# Minibinder mutations against an Erysipelothrix DUF1307 protein

The binder covers a stretch of β-strands bordered by helices and loops on its target, a DUF1307 domain-containing protein from Erysipelothrix. The binder is a helical miniprotein of 65 residues. All structures and binding changes here are computed, and none is measured.

Target sequence: MKKCIIFATLALVLLSGCTKEPEVKPQEVATQQDKVPEEKIEPVEIIENYVCKIEVPVDDIQSQVTTEYEVKGGFVTKQKTTISMDLSPIQGDSDIPVEDVIAGMNLEEIYDDNEYPGITTTAFFEGTIFTYVMSTDFEIASADDLVEIGLFNEGATDFDRKQSWIRTLMSEKQEGATCEAVQ

Starting binder: MSALERARRILRFAFRFIAVRMTPEGAEALAEFFERLFRRARDSGRSESLEAFVEYLRSRVESAQ

The two are predicted to dock like this:
Amino acid sequence: MKKCIIFATLALVLLSGCTKEPEVKPQEVATQQDKVPEEKIEPVEIIENYVCKIEVPVDDIQSQVTTEYEVKGGFVTKQKTTISMDLSPIQGDSDIPVEDVIAGMNLEEIYDDNEYPGITTTAFFEGTIFTYVMSTDFEIASADDLVEIGLFNEGATDFDRKQSWIRTLMSEKQEGATCEAVQ
Amino acid sequence: MSALERARRILRFAFRFIAVRMTPEGAEALAEFFERLFRRARDSGRSESLEAFVEYLRSRVESAQ
């Protein structure tokens, strides 16, 4: 039983791999001075911004979900999720006008009650479109607070705030989102 | 976590804050809007029911108190 070969007969590869690495040799340049200031090359932290958009039903209401990501070093550091729901398809059969529903929600009195550092929320109507925004700074928000608001599962710790961008992007794409880099 | 699950979690938090602070008339109006949503879902063969919706709203209100 030895034989482990399946075939890859057309494969290719070839190669060779050696790719030319771009090589910039830092040249040691010594200037004759009493003190040579060594430039310390600090690691440059690359900050990237992405936006992902998807239209899906959320609790059977057709919604637009837009998520803006800040990514540092391959990890998501900020996440802003905007959810917009158009309630007009429901309005036509209700005896209660949508304006009375909006007034009863008391959004102006509720908006200021969020006391979670690193987490901000905004809610508003534009006509029949309800919009909710939650912004999270994972470098500030604690895991305990993220669990309390329901964004993280019970038992999460501060290590869980380090969310891989690649896994996040794969999850967005598996749900059908369209994602683009943003300048 | 997927964007849909994140949106559901964010909306559950939003509705908990809203439900705790609603007027009685607002709570009734919101329930009527979601009752229509359940009626459409039931008519289309979806699995949600009015009882499940009522339990969902009560759960949000009770957990916010």

Mutations are always in the binder. Each variant is built on and compared with the working design, the best so far. Initially this is the starting binder, which has no reliably predicted position on the target.

## Ala41Ile + Ser47Asp

Both loop residues begin without assignable contacts. The variant scores below the working design. Adding a branched hydrophobe and a negative charge leaves its placement unresolved.

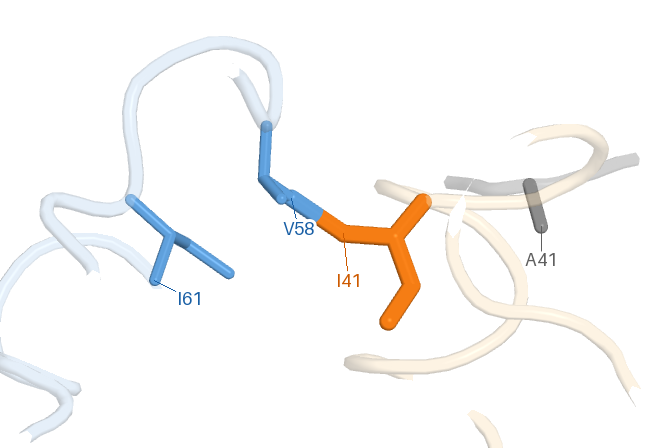
Ala41Ile near target Val58 and Ile61, with the old binder overlaid on the new pose, the old side chain gray, the new one orange and target residues blue. Only one of the repeated predictions is pictured each time, with dashes for its possible hydrogen bonds; the description keeps to bonds found in a majority of the models.

## Arg8Gln + Ile10Phe

This pair removes a charge and adds an aromatic ring in helix 1, where no contacts are yet known. Predicted affinity is lower. The binding mode stays uncertain, so contacts offer no explanation.

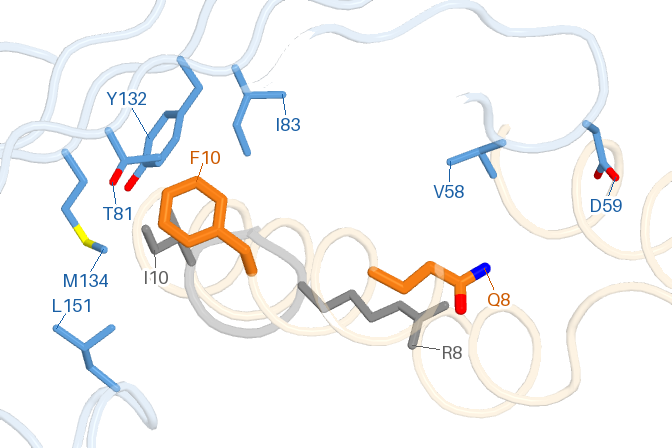
Arg8Gln and Ile10Phe with target Val58, Asp59, Ile83 and Tyr132.

## Arg9Val + Ile10Val

Two helix 1 residues without established partners become smaller. The result scores below the working design and remains unplaced. Valine's modest helix propensity may contribute.

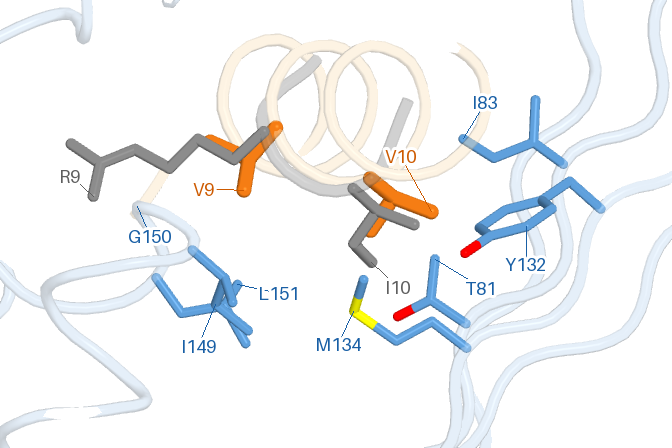
Arg9Val and Ile10Val with target Ile83, Tyr132, Met134 and Leu151.

## Ile18Leu + Arg40Phe

Ile18 in helix 1 and Arg40 in helix 2 have no dependable contacts to compare. Predicted affinity is lower after the swap, and no trustworthy interface emerges to show why.

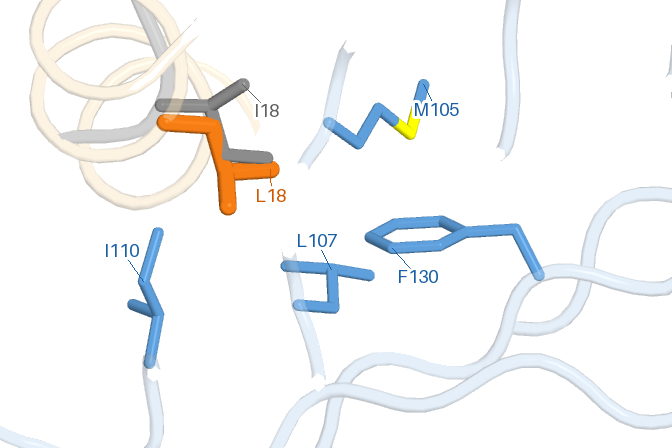
Ile18Leu with target Met105, Leu107, Ile110 and Phe130.

## Arg6Gln + Phe13Tyr + Arg40Met

These mutations remove a positive charge from each of the first two helices and add a hydroxyl to Phe13, all at sites with unknown partners. The variant scores below the working design, with its docking still in doubt.

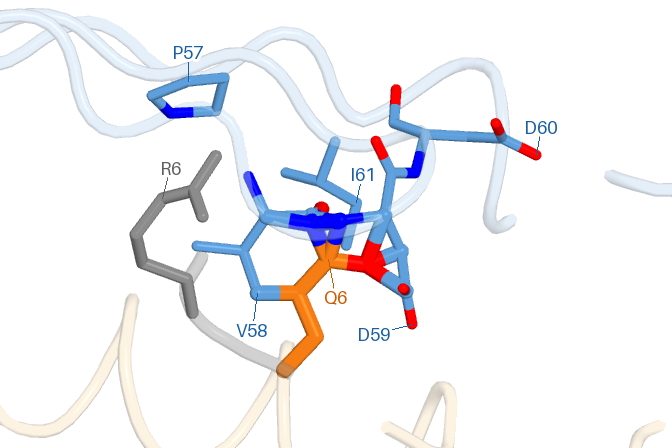
Arg6Gln near target Pro57 through Ile61, with the old binder overlaid on the new pose.

## Ala7Tyr + Arg42Glu + Ser47Asp

Ala7 lies in helix 1 and the other two in a loop, none with known contacts. Predicted affinity is about the same, so the variant is not kept. It does take up a defined position, with Tyr7 against target Val56, Ser63, Val65 and Ile83 and hydrogen-bonded to Ser63. That patch appears to accommodate a ring with a polar tip, while neither new acid finds a steady partner.

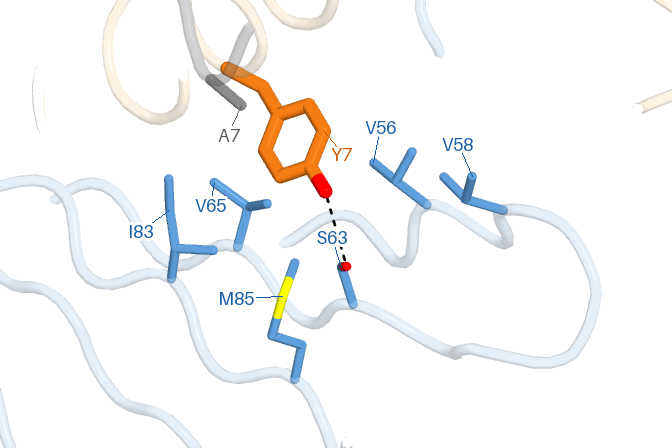
Ala7Tyr with target Val56, Ser63, Val65 and Ile83.

## Phe13Gly + Phe34Trp

One ring disappears from helix 1 and another grows in helix 2, neither having an assigned partner. This scores below the working design. No clear binding mode results, and glycine may loosen the helix.

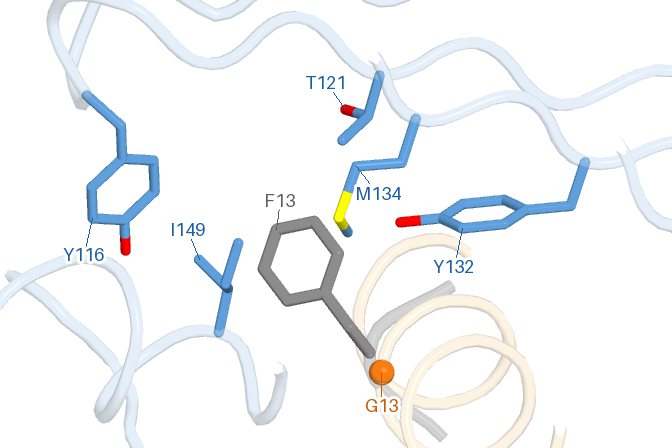
Phe13Gly with target Tyr116, Tyr132, Met134 and Ile149.

## Ser2His + Ile18Leu

Neither Ser2, near the N-terminus, nor Ile18 has known contacts. Predicted affinity is lower, and the complex is too uncertain to suggest a cause.

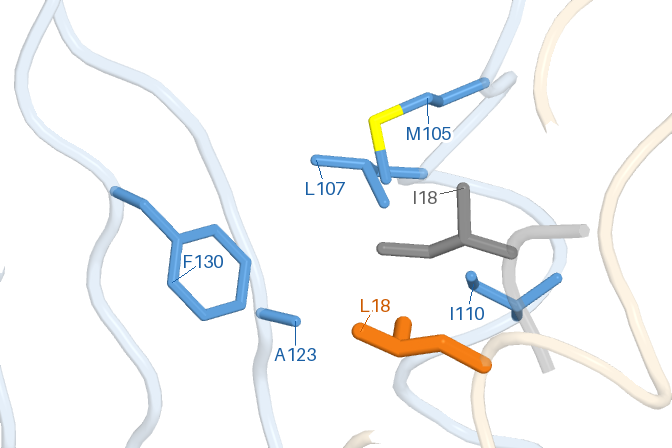
Ile18Leu with target Met105, Leu107, Ile110, Ala123 and Phe130.

## Leu4Pro + Leu37Ile + Arg39Leu

Leu4 sits early in helix 1 and the others in helix 2, all without established partners. The variant scores level with the working design and is set aside. Its model is well defined, with Pro4 against target Val56 and Glu175, Ile37 against target Ile61 and Ile90, and no consistent contact for Leu39. These contacts bring no net predicted gain.

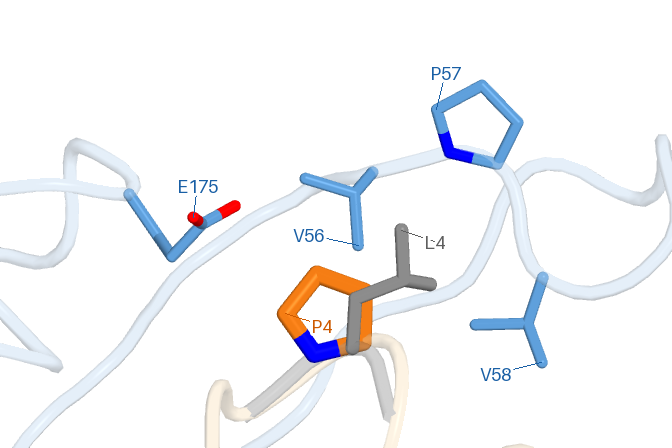
Leu4Pro with target Val56, Pro57, Val58 and Glu175.

## Arg6Lys + Leu11Asp

Both mutations fall in helix 1, whose partners remain unknown. Predicted affinity is lower, with no reliable placement. A charge replacing a potentially buried leucine is a plausible cost.

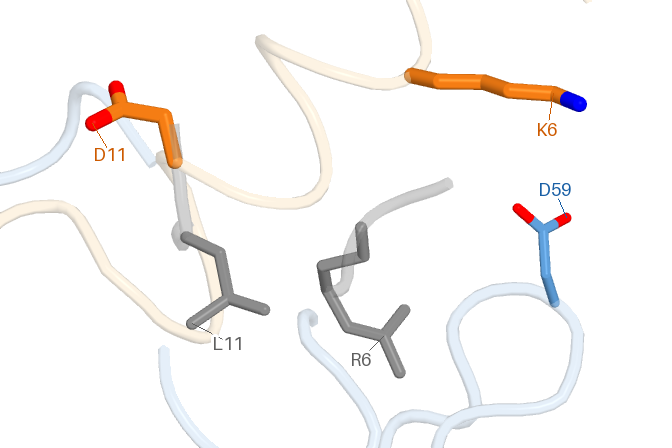
Arg6Lys and Leu11Asp with target Asp59, the old binder overlaid on the new pose.

## Gly26Gln + Arg39Lys

These helix 2 residues have no identified contacts. The pair scores below the working design, and the unresolved interface gives no reason.

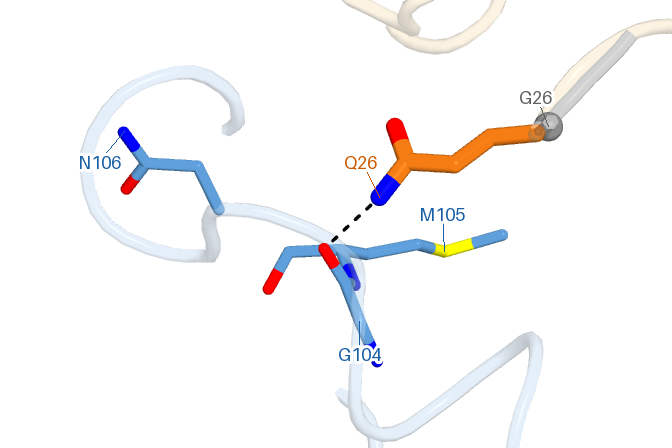
Gly26Gln with target Gly104, Met105 and Asn106.

## Phe17Gln + Thr23Asp + Glu48Gly

Phe17 is in helix 1 and the other two are in loops, again without known partners. Predicted affinity is far higher, and this becomes the working design. The binder now has a defined position, yet Gln17 only grazes target Asp113, Gly48 brushes target Asp59, and Asp23 has no lasting contact. Such sparse contacts do not explain the gain. The mutations may act indirectly, helping other residues settle against the target.

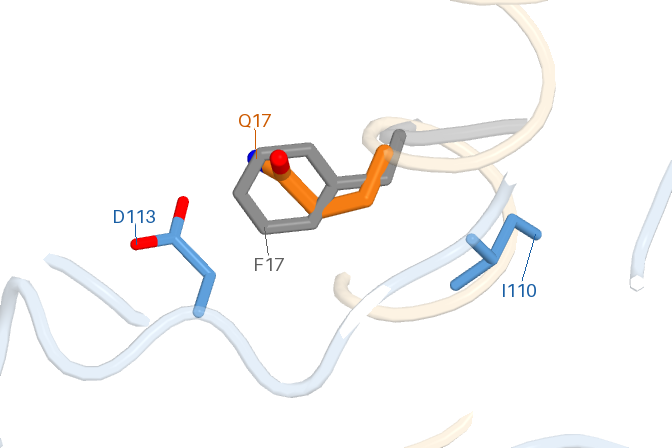
Phe17Gln with target Ile110 and Asp113.

## Ala14Gln + Ile18Met + Arg21Thr

Along helix 1, Ala14 rests on target Tyr132, Ile18 nestles among target Met105, Leu107, Ile110 and Phe130, and Arg21 forms a salt bridge with target Asp113. The variant scores far below the working design. Its placement becomes unreliable, perhaps through crowding at position 14 or loss of the salt bridge.

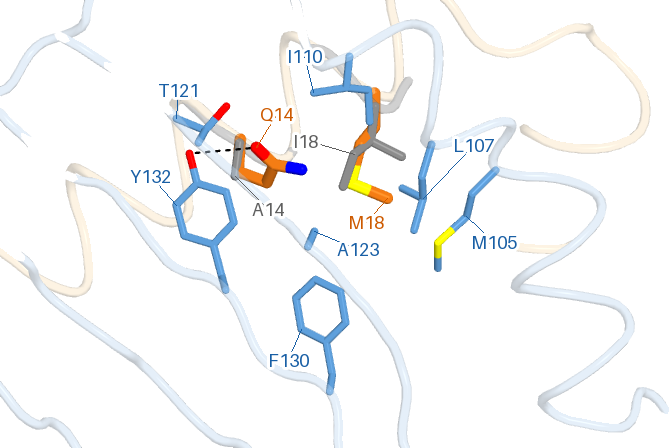
Ala14Gln and Ile18Met with target Leu107, Ile110, Phe130 and Tyr132.

## Leu4Tyr + Ile18Met + Leu30Val

Leu4 makes a backbone hydrogen bond to target Glu175, Ile18 occupies the same hydrophobic cluster, and Leu30 in helix 2 touches target Val101 and Met105. Predicted affinity is essentially unchanged, and the working design stays.

Tyr4 meets target Val58, Met18 keeps its partners except Met105, and Val30 adds target Gly104. Binder Ser2 and Arg6 also lose contacts. Methionine seems tolerable at 18, which points to Ala14Gln or Arg21Thr as the likelier problem in the previous variant.

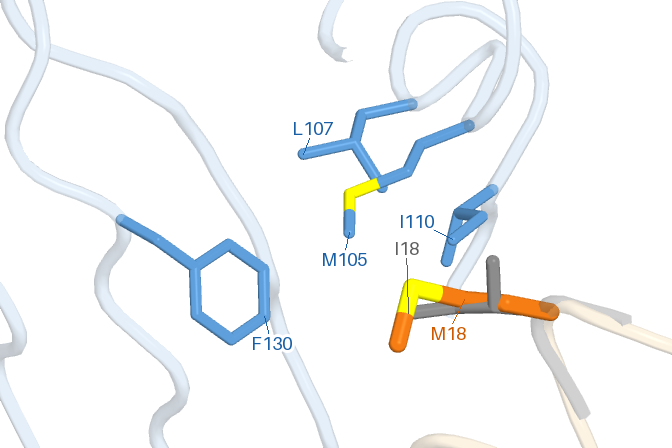
Ile18Met with target Met105, Leu107, Ile110 and Phe130.

## Leu37Tyr + Ser49Val

Leu37 in helix 2 lies against target Ile61 and Ile90, while Ser49 in helix 3 hydrogen-bonds to target Asp59. The pair scores far above the working design and is carried forward.

Tyr37 rests on target Pro89 and Ile90. Val49 keeps a backbone bond to Asp59 and adds contact with target Val58. Binder Phe33 reaches target Val98, Arg40 bonds to the Pro89 backbone and Ser47 to Asp59, although Arg6 loses some packing and Arg46 its salt bridge to target Asp60. Better coverage of nonpolar surface probably helps, but neither mutation is tested alone.

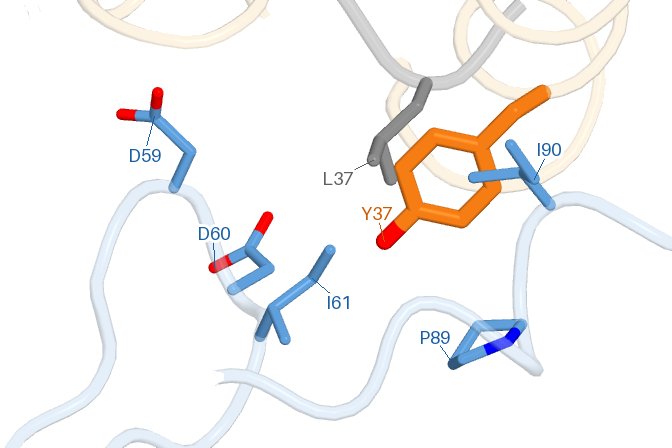
Leu37Tyr with target Asp59, Asp60, Ile61, Pro89 and Ile90.

## Arg9Lys + Phe33Ser

Arg9 in helix 1 hydrogen-bonds to target Asn153 and the backbone of Gly150 and Leu151. Phe33 in helix 2 is surrounded by target Ile90, Gln91, Ser94, Ile96, Val98 and Val101. Predicted affinity is far lower.

Lys9 keeps the Asn153 bond and lies along Gly150 and Leu151, but loses the backbone bonds. Ser33 scarcely reaches Ile90, and binder Ile10 and Ser47 lose contacts too. The emptied pocket is a likely cause, possibly compounded by losing arginine's multiple hydrogen-bond donors.

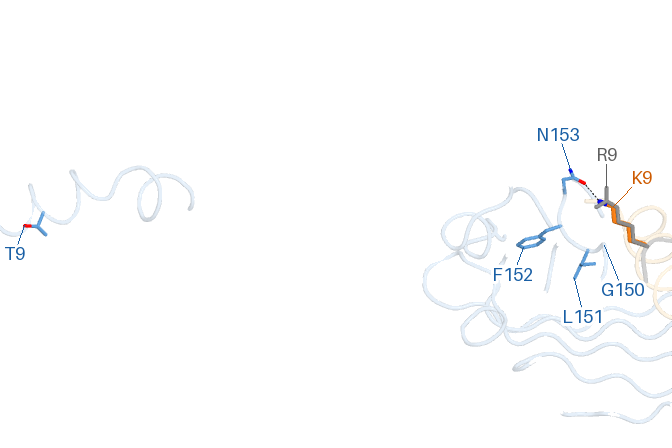
Arg9Lys with target Gly150, Leu151, Phe152 and Asn153.

## Arg46Tyr + Ser47Asp

In the loop before helix 3, Arg46 has no steady partner and Ser47 hydrogen-bonds to target Asp59. This variant scores above the working design and replaces it.

Tyr46 lies against target Val56, Val58, Ser63, Val65 and Met85 and hydrogen-bonds to Ser63, much as Tyr7 does in the earlier variant. Asp47 gives up the Asp59 bond, and helix 1 trades several contacts. The ring on this largely nonpolar patch is the likelier source of the gain, though it is not isolated.

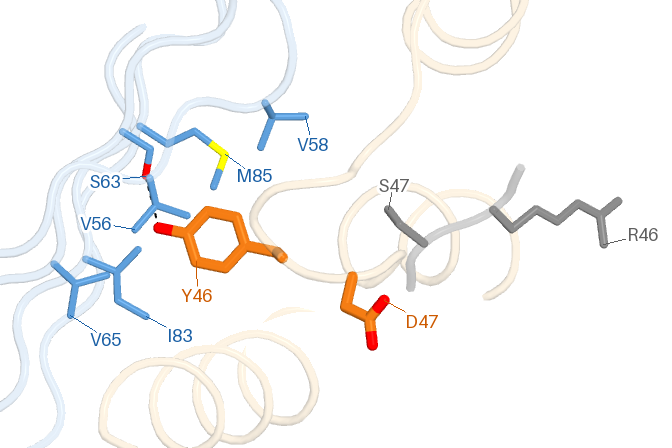
Arg46Tyr and Ser47Asp with target Val56, Val58, Ser63, Val65 and Met85, the old binder overlaid on the new pose.

## Arg6Glu + Ile18Leu

Arg6 hydrogen-bonds to target Tyr69 and Gln79, and Ile18 touches target Leu107, Tyr111 and Phe130. Predicted affinity is lower, so the pair is dropped.

Glu6 keeps the Gln79 bond and touches target Leu151 but loses Tyr69. Leu18 retains Phe130 and exchanges its other partners for target Ile110, while contacts shift along helix 1. An added acid may suit this acidic target poorly. Every variant containing Ile18Leu scores below its parent, but always with another mutation present.

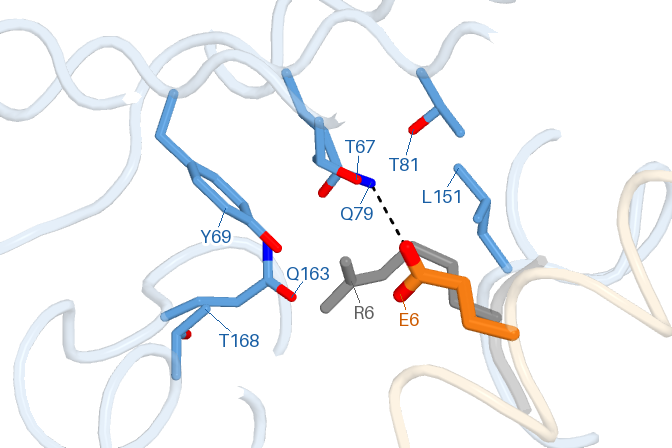
Arg6Glu with target Thr67, Tyr69, Gln79 and Leu151.

## The resulting design

The best design carries Phe17Gln + Thr23Asp + Leu37Tyr + Arg46Tyr + Ser47Asp + Glu48Gly + Ser49Val. It scores far above the start, with a confidently predicted interface.

Final binder: MSALERARRILRFAFRQIAVRMDPEGAEALAEFFERYFRRARDSGYDGVLEAFVEYLRSRVESAQ

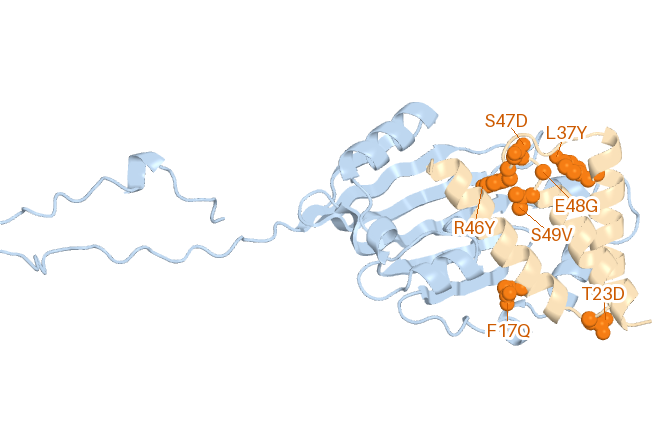
The final complex, with the target pale blue, the binder pale orange and side chains that differ from the start as orange spheres.

## What the predictions favor

The predictions favor a hydrophobic center with hydrogen bonds around its edge. In helix 1, Ile10, Leu11, Phe13, a small Ala14 and Phe15 cover the target's strands around Ile83, Phe130, Tyr132 and Met134. Position 18 suits isoleucine, with methionine apparently tolerated.

Aromatic residues supply much of the rest. Binder Phe33 fills the pocket between target Ile90 and Val101, and Phe34 meets target Leu87. Tyr37 covers target Pro89 and, in the final model, hydrogen-bonds to target Asp60 and the Val58 backbone. Tyr46 combines nonpolar packing with a bond to target Ser63.

At the edge, arginines fit positions 6, 9 and 40, reaching target Tyr69 and Gln79, Gly150 and Asn153, and Asp60 and Pro89, respectively. The Gln17, Asp23 and Gly48 set is worth keeping, although its benefit is unexplained.

The predictions argue against a small polar residue at 33, enlarging Ala14, leucine at 18, and replacing Arg6, Arg9 or Arg21. Each warning comes from combined mutations, so individual effects remain inferences.